The binder covered a largely helical, hydrophobic surface of a Trypanosomatidae transmembrane protein, with a group of basic residues at one end. Structures and effects on binding were all computed, not measured.

Target sequence: MVNLSAKFHISASNHREFHIYYLAKHSKKWTRRMHLIGTAVGVVGTAVSVMRMSAIGATVSAVAGVMICWAGDAIVEKTQPTTFKNPIWSAMSNFKMAASMLKGDMSI

Starting 90-residue minibinder: GLEEEKEDDAIFLFMLIFFHAHLNVWTNTLLQLAPAAEAAGSGLSKKLAKLAKKIVKKLKKKHKKLGKKIKKTMKKLLKKIAELEEELAQ

Predicted starting complex, target first:
């Protein structure tokens, strides 16, 4: 018997398969909301800091955004952030999830 | 499908632009700081200014390489959009 959930968890071979796992690991509404908030802080803060030519402001904004996302993972979802398994695919999935919530494809 | 690949490519392009913005701001900051430190400095400050110039030169190379990758990814995305439009017209 093949466990499809374990297969995707262990051996995702592309980002689309990883994204299924990512959404499963960010299942609670407040986890996803904290990721949306953290993403907005990081992106908007970076954009403002770039317009002001503040390298420190951009860095602080990105760090604060990541910390908000990880707080949601630790406090609400009570899991280890998926960033440590695959940082690039986790970042892609985070933006994809945020876009889905903003487009109305996923509830906020 | 093609629509899912288009979305994933657009997200990857956004990530490259986000990283490029951070690299650009740090490169510009270091470019401004290195000459000023060299002009004002003592012997130790001059050694630190030379190190900063070396780091800035390396960051300029990485910034140029990232710009090329953004262009490549944008061309790839535009090609996928054109393929989708052709498919829908059939």

The binder engaged the target through helix 1. Its E4, E7 and D8 met target R16, K103 and K96, respectively. Binder I11, F12, F14 and M15 gathered around target M92 and F95, while F18, H22, V25, W26 and N28 followed the target from T46 to T59. Each variant was made from and compared with the incumbent, the best design at that point, and its replacements were retained only where stated.

Variant 1 carried V56T in helix 2, where valine had no persistent target contact. The replacement was predicted to render the binder neither more nor less potent at binding. The similarly sized threonine also stayed clear of the target.

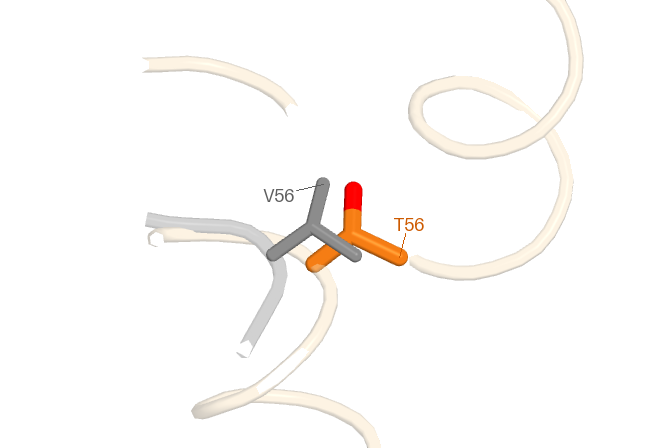
V56T, with no target residue near enough to draw; close-ups show old side chains in gray, new ones in orange and target residues in blue. These views use one predicted model apiece and draw its polar contacts as dashes; the text counts only contacts that most of the models share.

Variant 2 combined F12L and M15I. F12 had touched target M92, and M15 target A91, M92 and F95. Against the incumbent, the pair likely tied on predicted binding. I15 kept methionine's partners while L12 lost its contact, suggesting that the ring at position 12 was dispensable.

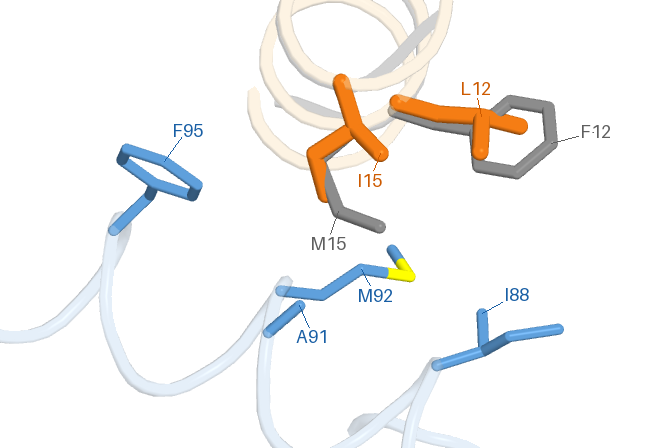
M15I and F12L beside target I88, A91, M92 and F95.

Variant 3 introduced A21T, where alanine grazed target V50. Modelled binding was essentially unchanged. T21 brushed target T46 and V50, and binder W26 reached target I56, but binder V25 and N28 lost target V50 and M53, respectively. These shifts may have cancelled out.

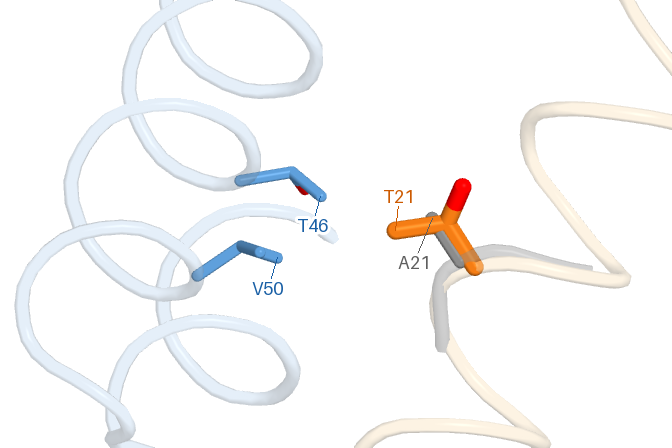
A21T beside target T46 and V50.

Variant 4 paired I11V with W26M. I11 had rested against target M92 and K96, while W26 touched target A55 and hydrogen-bonded to T59. Predicted affinity declined sharply, and the binder could not be placed reliably. Shrinking two widely separated interface residues may have loosened both ends of the helix, although their effects were not separated.

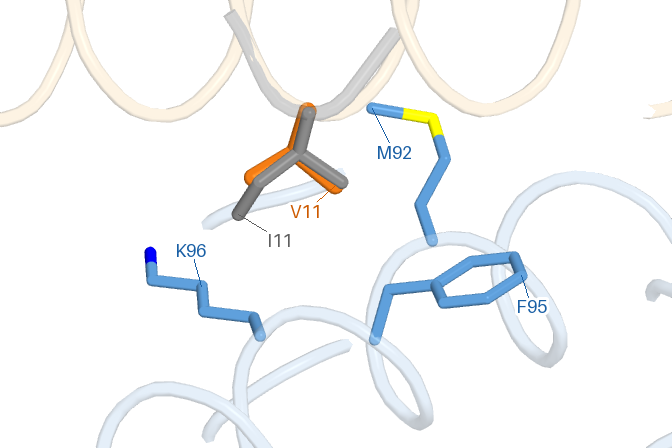
I11V beside target M92, F95 and K96.

Variant 5 carried L66V, at a helix 2 position with no lasting target contact. It rendered the binder more potent in predicted binding and became the incumbent. V66 also lay off the interface, although binder W26 gained contact with target I56. Any benefit was presumably indirect, perhaps through altered packing between the binder's helices.

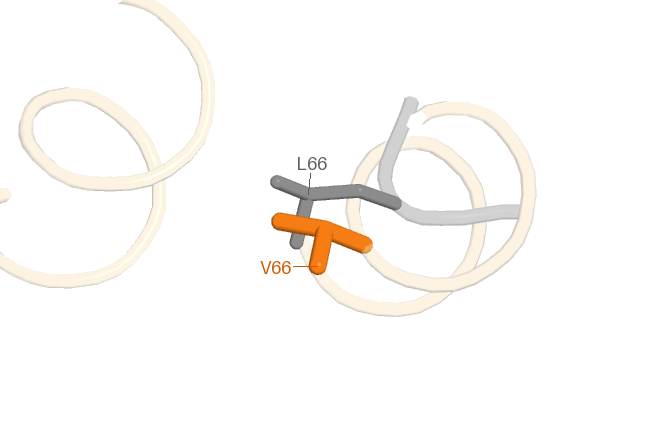
L66V, with no target residue near enough to draw.

Variant 6 combined F18Y and V25W. F18 had lain against target G42, V43 and T46, and V25 against target V50 and A55. The pair lost heavily to the incumbent on computed binding. No dependable model of the complex emerged. Both replacements added bulk, making crowding a plausible cause.

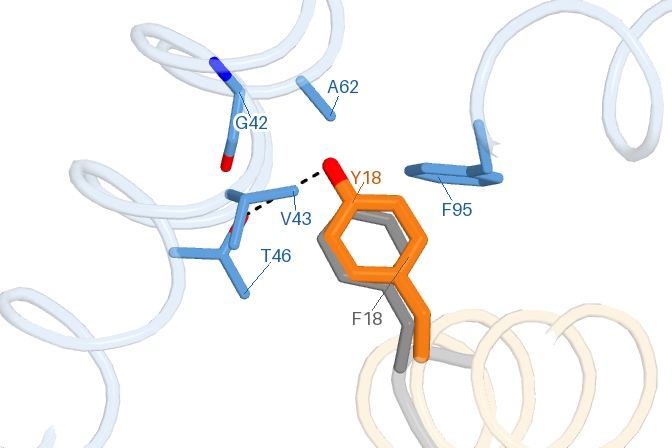
F18Y beside target G42, V43, T46, A62 and F95.

Variant 7 joined M15I, at the contact with target A91, M92 and F95, to F18H, at the contact with target G42, V43 and T46. Together they weakened predicted binding. I15 preserved its contacts and binder F12 reached target I88, but H18 disengaged. Histidine was the likelier cause, since M15I had been tolerated in variant 2, though it was not tested alone.

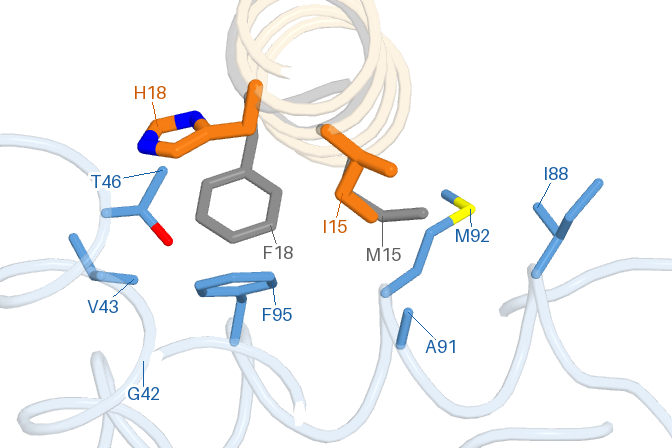
M15I and F18H beside target G42, V43, T46, A91, M92 and F95.

Variant 8 carried I11D and F18Y, replacing residues that touched target M92 and K96, and target G42, V43 and T46, respectively. Expected affinity declined. D11 kept both partners and formed a salt bridge with K96. Y18 added target F95 and hydrogen bonds to T46 and the G42 backbone. However, binder D8 lost its bridge to K96, binder E7 switched from target K103 to K96, and binder F14 lost V43. The new polar contacts may thus have come at the expense of existing ones.

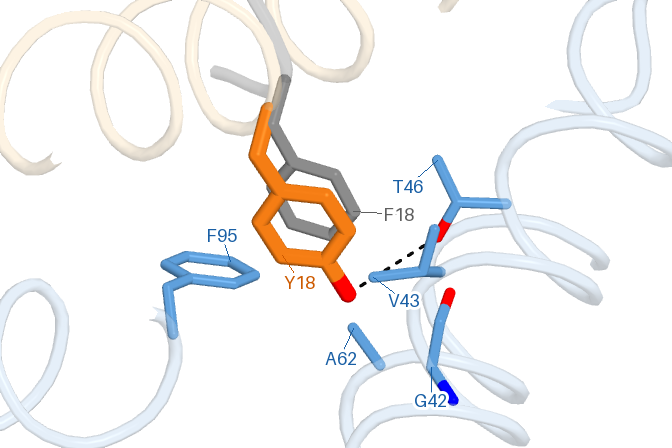
F18Y with target G42, V43, T46, A62 and F95.

Variant 9 introduced H22S, where histidine touched target A58 and hydrogen-bonded to T46. The binder was predicted to be about as potent as before. S22 only skimmed target T46 and V50, and binder W26 lost target I56. New contacts from binder D8, I11 and F18 to target M92, F95 and A47, respectively, may have compensated.

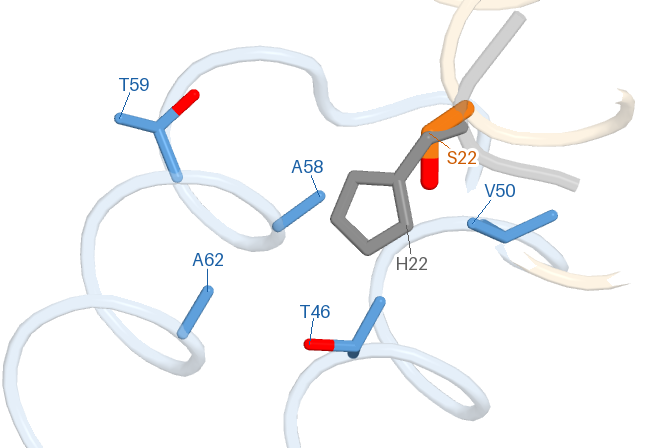
H22S beside target T46, V50, A58, T59 and A62.

Variant 10 carried V25W alone, at the contact with target V50 and A55. Against the incumbent, it lost by a wide margin on predicted binding, and its placement was uncertain. The indole was probably too large for a site that accommodated valine, which could also account for variant 6.

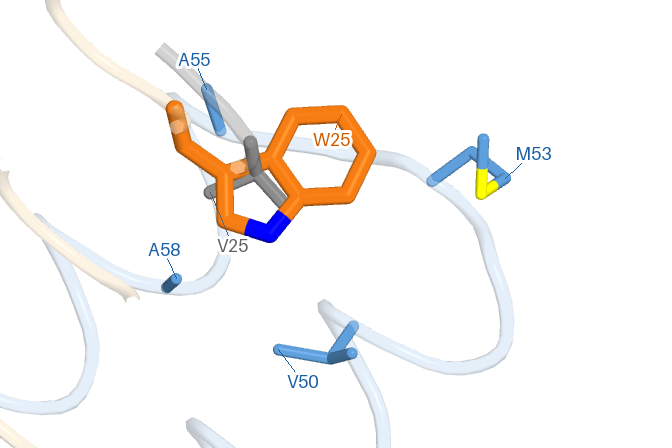
V25W beside target V50, M53, A55 and A58.

Variant 11 introduced F14Y, where phenylalanine lay against target V43 and F95. The replacement weakened modelled binding. Y14 held neither contact, although binder T29 gained one with target A55. The added hydroxyl was probably ill suited to these nonpolar neighbours.

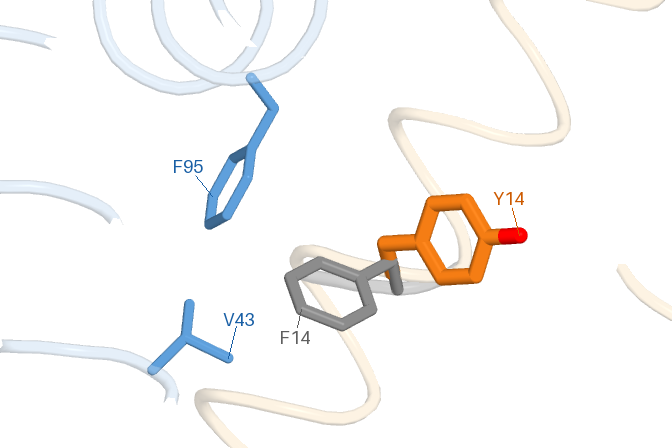
F14Y beside target V43 and F95.

Variant 12 carried K6V, at a helix 1 position without a stable target partner. Predicted affinity improved, and this variant, which also held L66V, became the incumbent. V6 likewise had no partner, but binder I11 gained target F95. The contacts offered no direct explanation, though a small shift of the helix was possible.

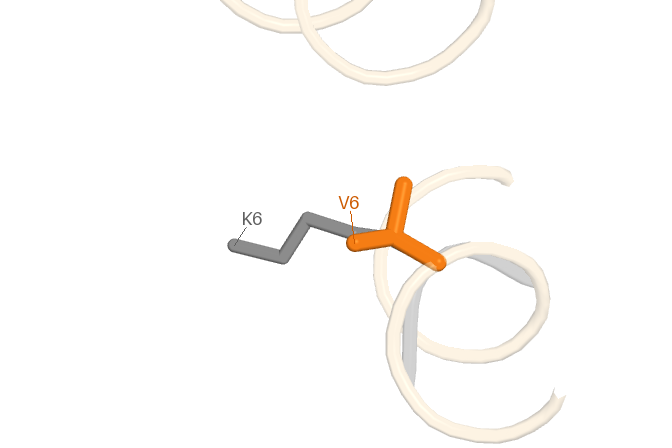
K6V, with no target residue near enough to draw.

Variant 13 introduced F18Q, where phenylalanine now rested on target T46. Computed binding potency was about the same. Q18 made only glancing contact with target V43 and T46, implying that this position did not require an aromatic ring.

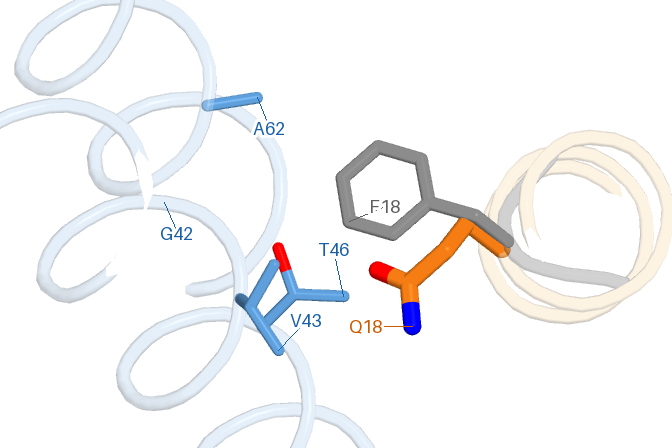
F18Q beside target G42, V43, T46 and A62.

Variant 14 carried G1D at the binder's N terminus, where glycine grazed target R16. It likely tied with the incumbent on predicted binding. D1 remained marginal and formed no salt bridge, perhaps because the terminus was too mobile.

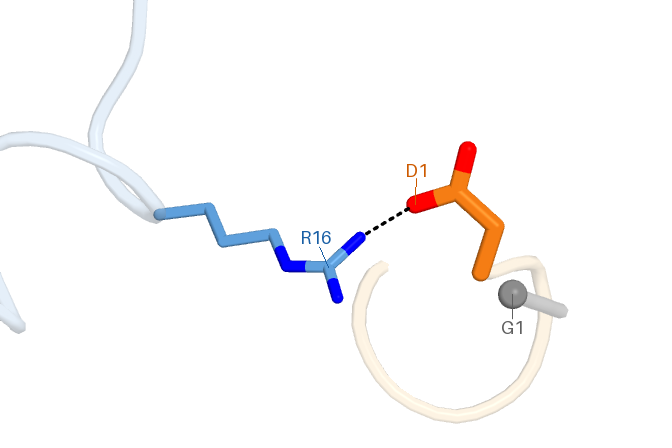
G1D beside target R16.

Variant 15 introduced W26I, where tryptophan covered target A55 and I56 and hydrogen-bonded to T59. The replacement weakened predicted binding. I26 merely brushed A55 and T59. Binder H22 gained a hydrogen bond to the target A58 backbone, and binder V25 and T29 reached target S54 and A55, respectively. These gains apparently could not replace the indole's broad surface and hydrogen-bond donor.

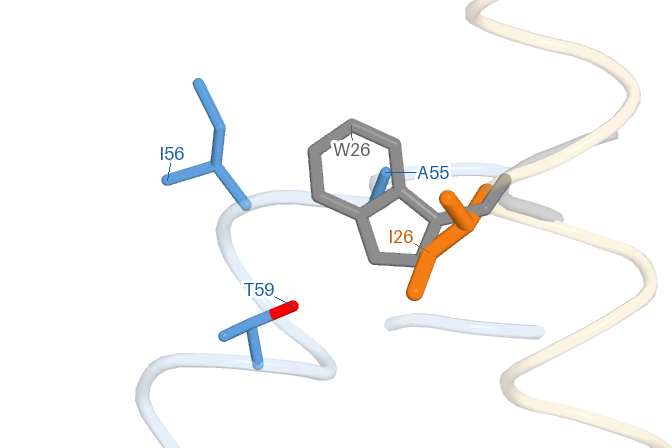
W26I beside target A55, I56 and T59.

Variant 16 combined F18I and T29H. F18 had rested on target T46, while T29 lightly touched target M53 and A55. Predicted affinity improved, and both replacements were retained. I18 only grazed target T46 and F95, whereas H29 settled against A55 and binder D8 gained a hydrogen bond to target H15. Closer packing at position 29 may have helped, but neither replacement was tested alone.

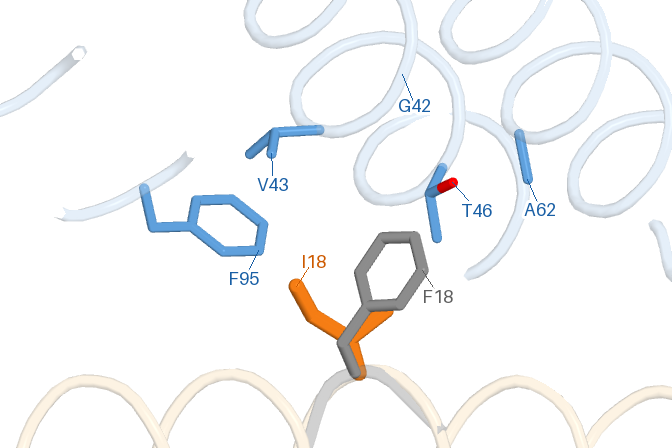
F18I beside target G42, V43, T46, A62 and F95.

The best design overall was variant 16, carrying K6V, F18I, T29H and L66V. Its predicted binding was far better than that of the start, and its interface was modelled with confidence.

Final sequence: GLEEEVEDDAIFLFMLIIFHAHLNVWTNHLLQLAPAAEAAGSGLSKKLAKLAKKIVKKLKKKHKKVGKKIKKTMKKLLKKIAELEEELAQ

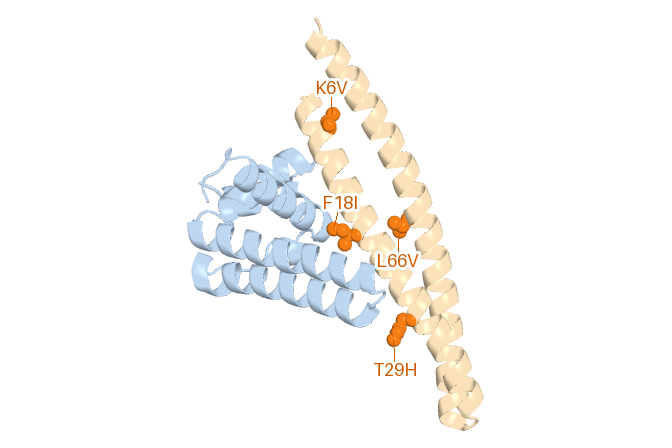
The final complex, with the target in pale blue, the binder in pale orange and side chains that differ from the start as orange spheres.

Overall, the predictions favored a binder helix with acidic residues at positions 4, 7 and 8, facing target R16, K96 and K103, followed by nonpolar side chains around target V43, M92 and F95. These were isoleucine at 11, phenylalanine at 14, and methionine or possibly isoleucine at 15. Farther along, they favored a compact valine at 25 against target V50 and A55, and tryptophan at 26 to span target A55 and I56 and hydrogen-bond to T59. Isoleucine at 18 and histidine at 29 were favored as a pair, as were the individual valines at 6 and 66, away from the target. Binder positions 12, 21 and 22 tolerated the replacements tried, and position 18 accepted glutamine. The predictions argued against tyrosine at 14, a bulky ring at 25 and smaller aliphatic residues at 26. Valine or aspartate at 11 and histidine or tyrosine at 18 were also disfavored, although only in combination with other replacements.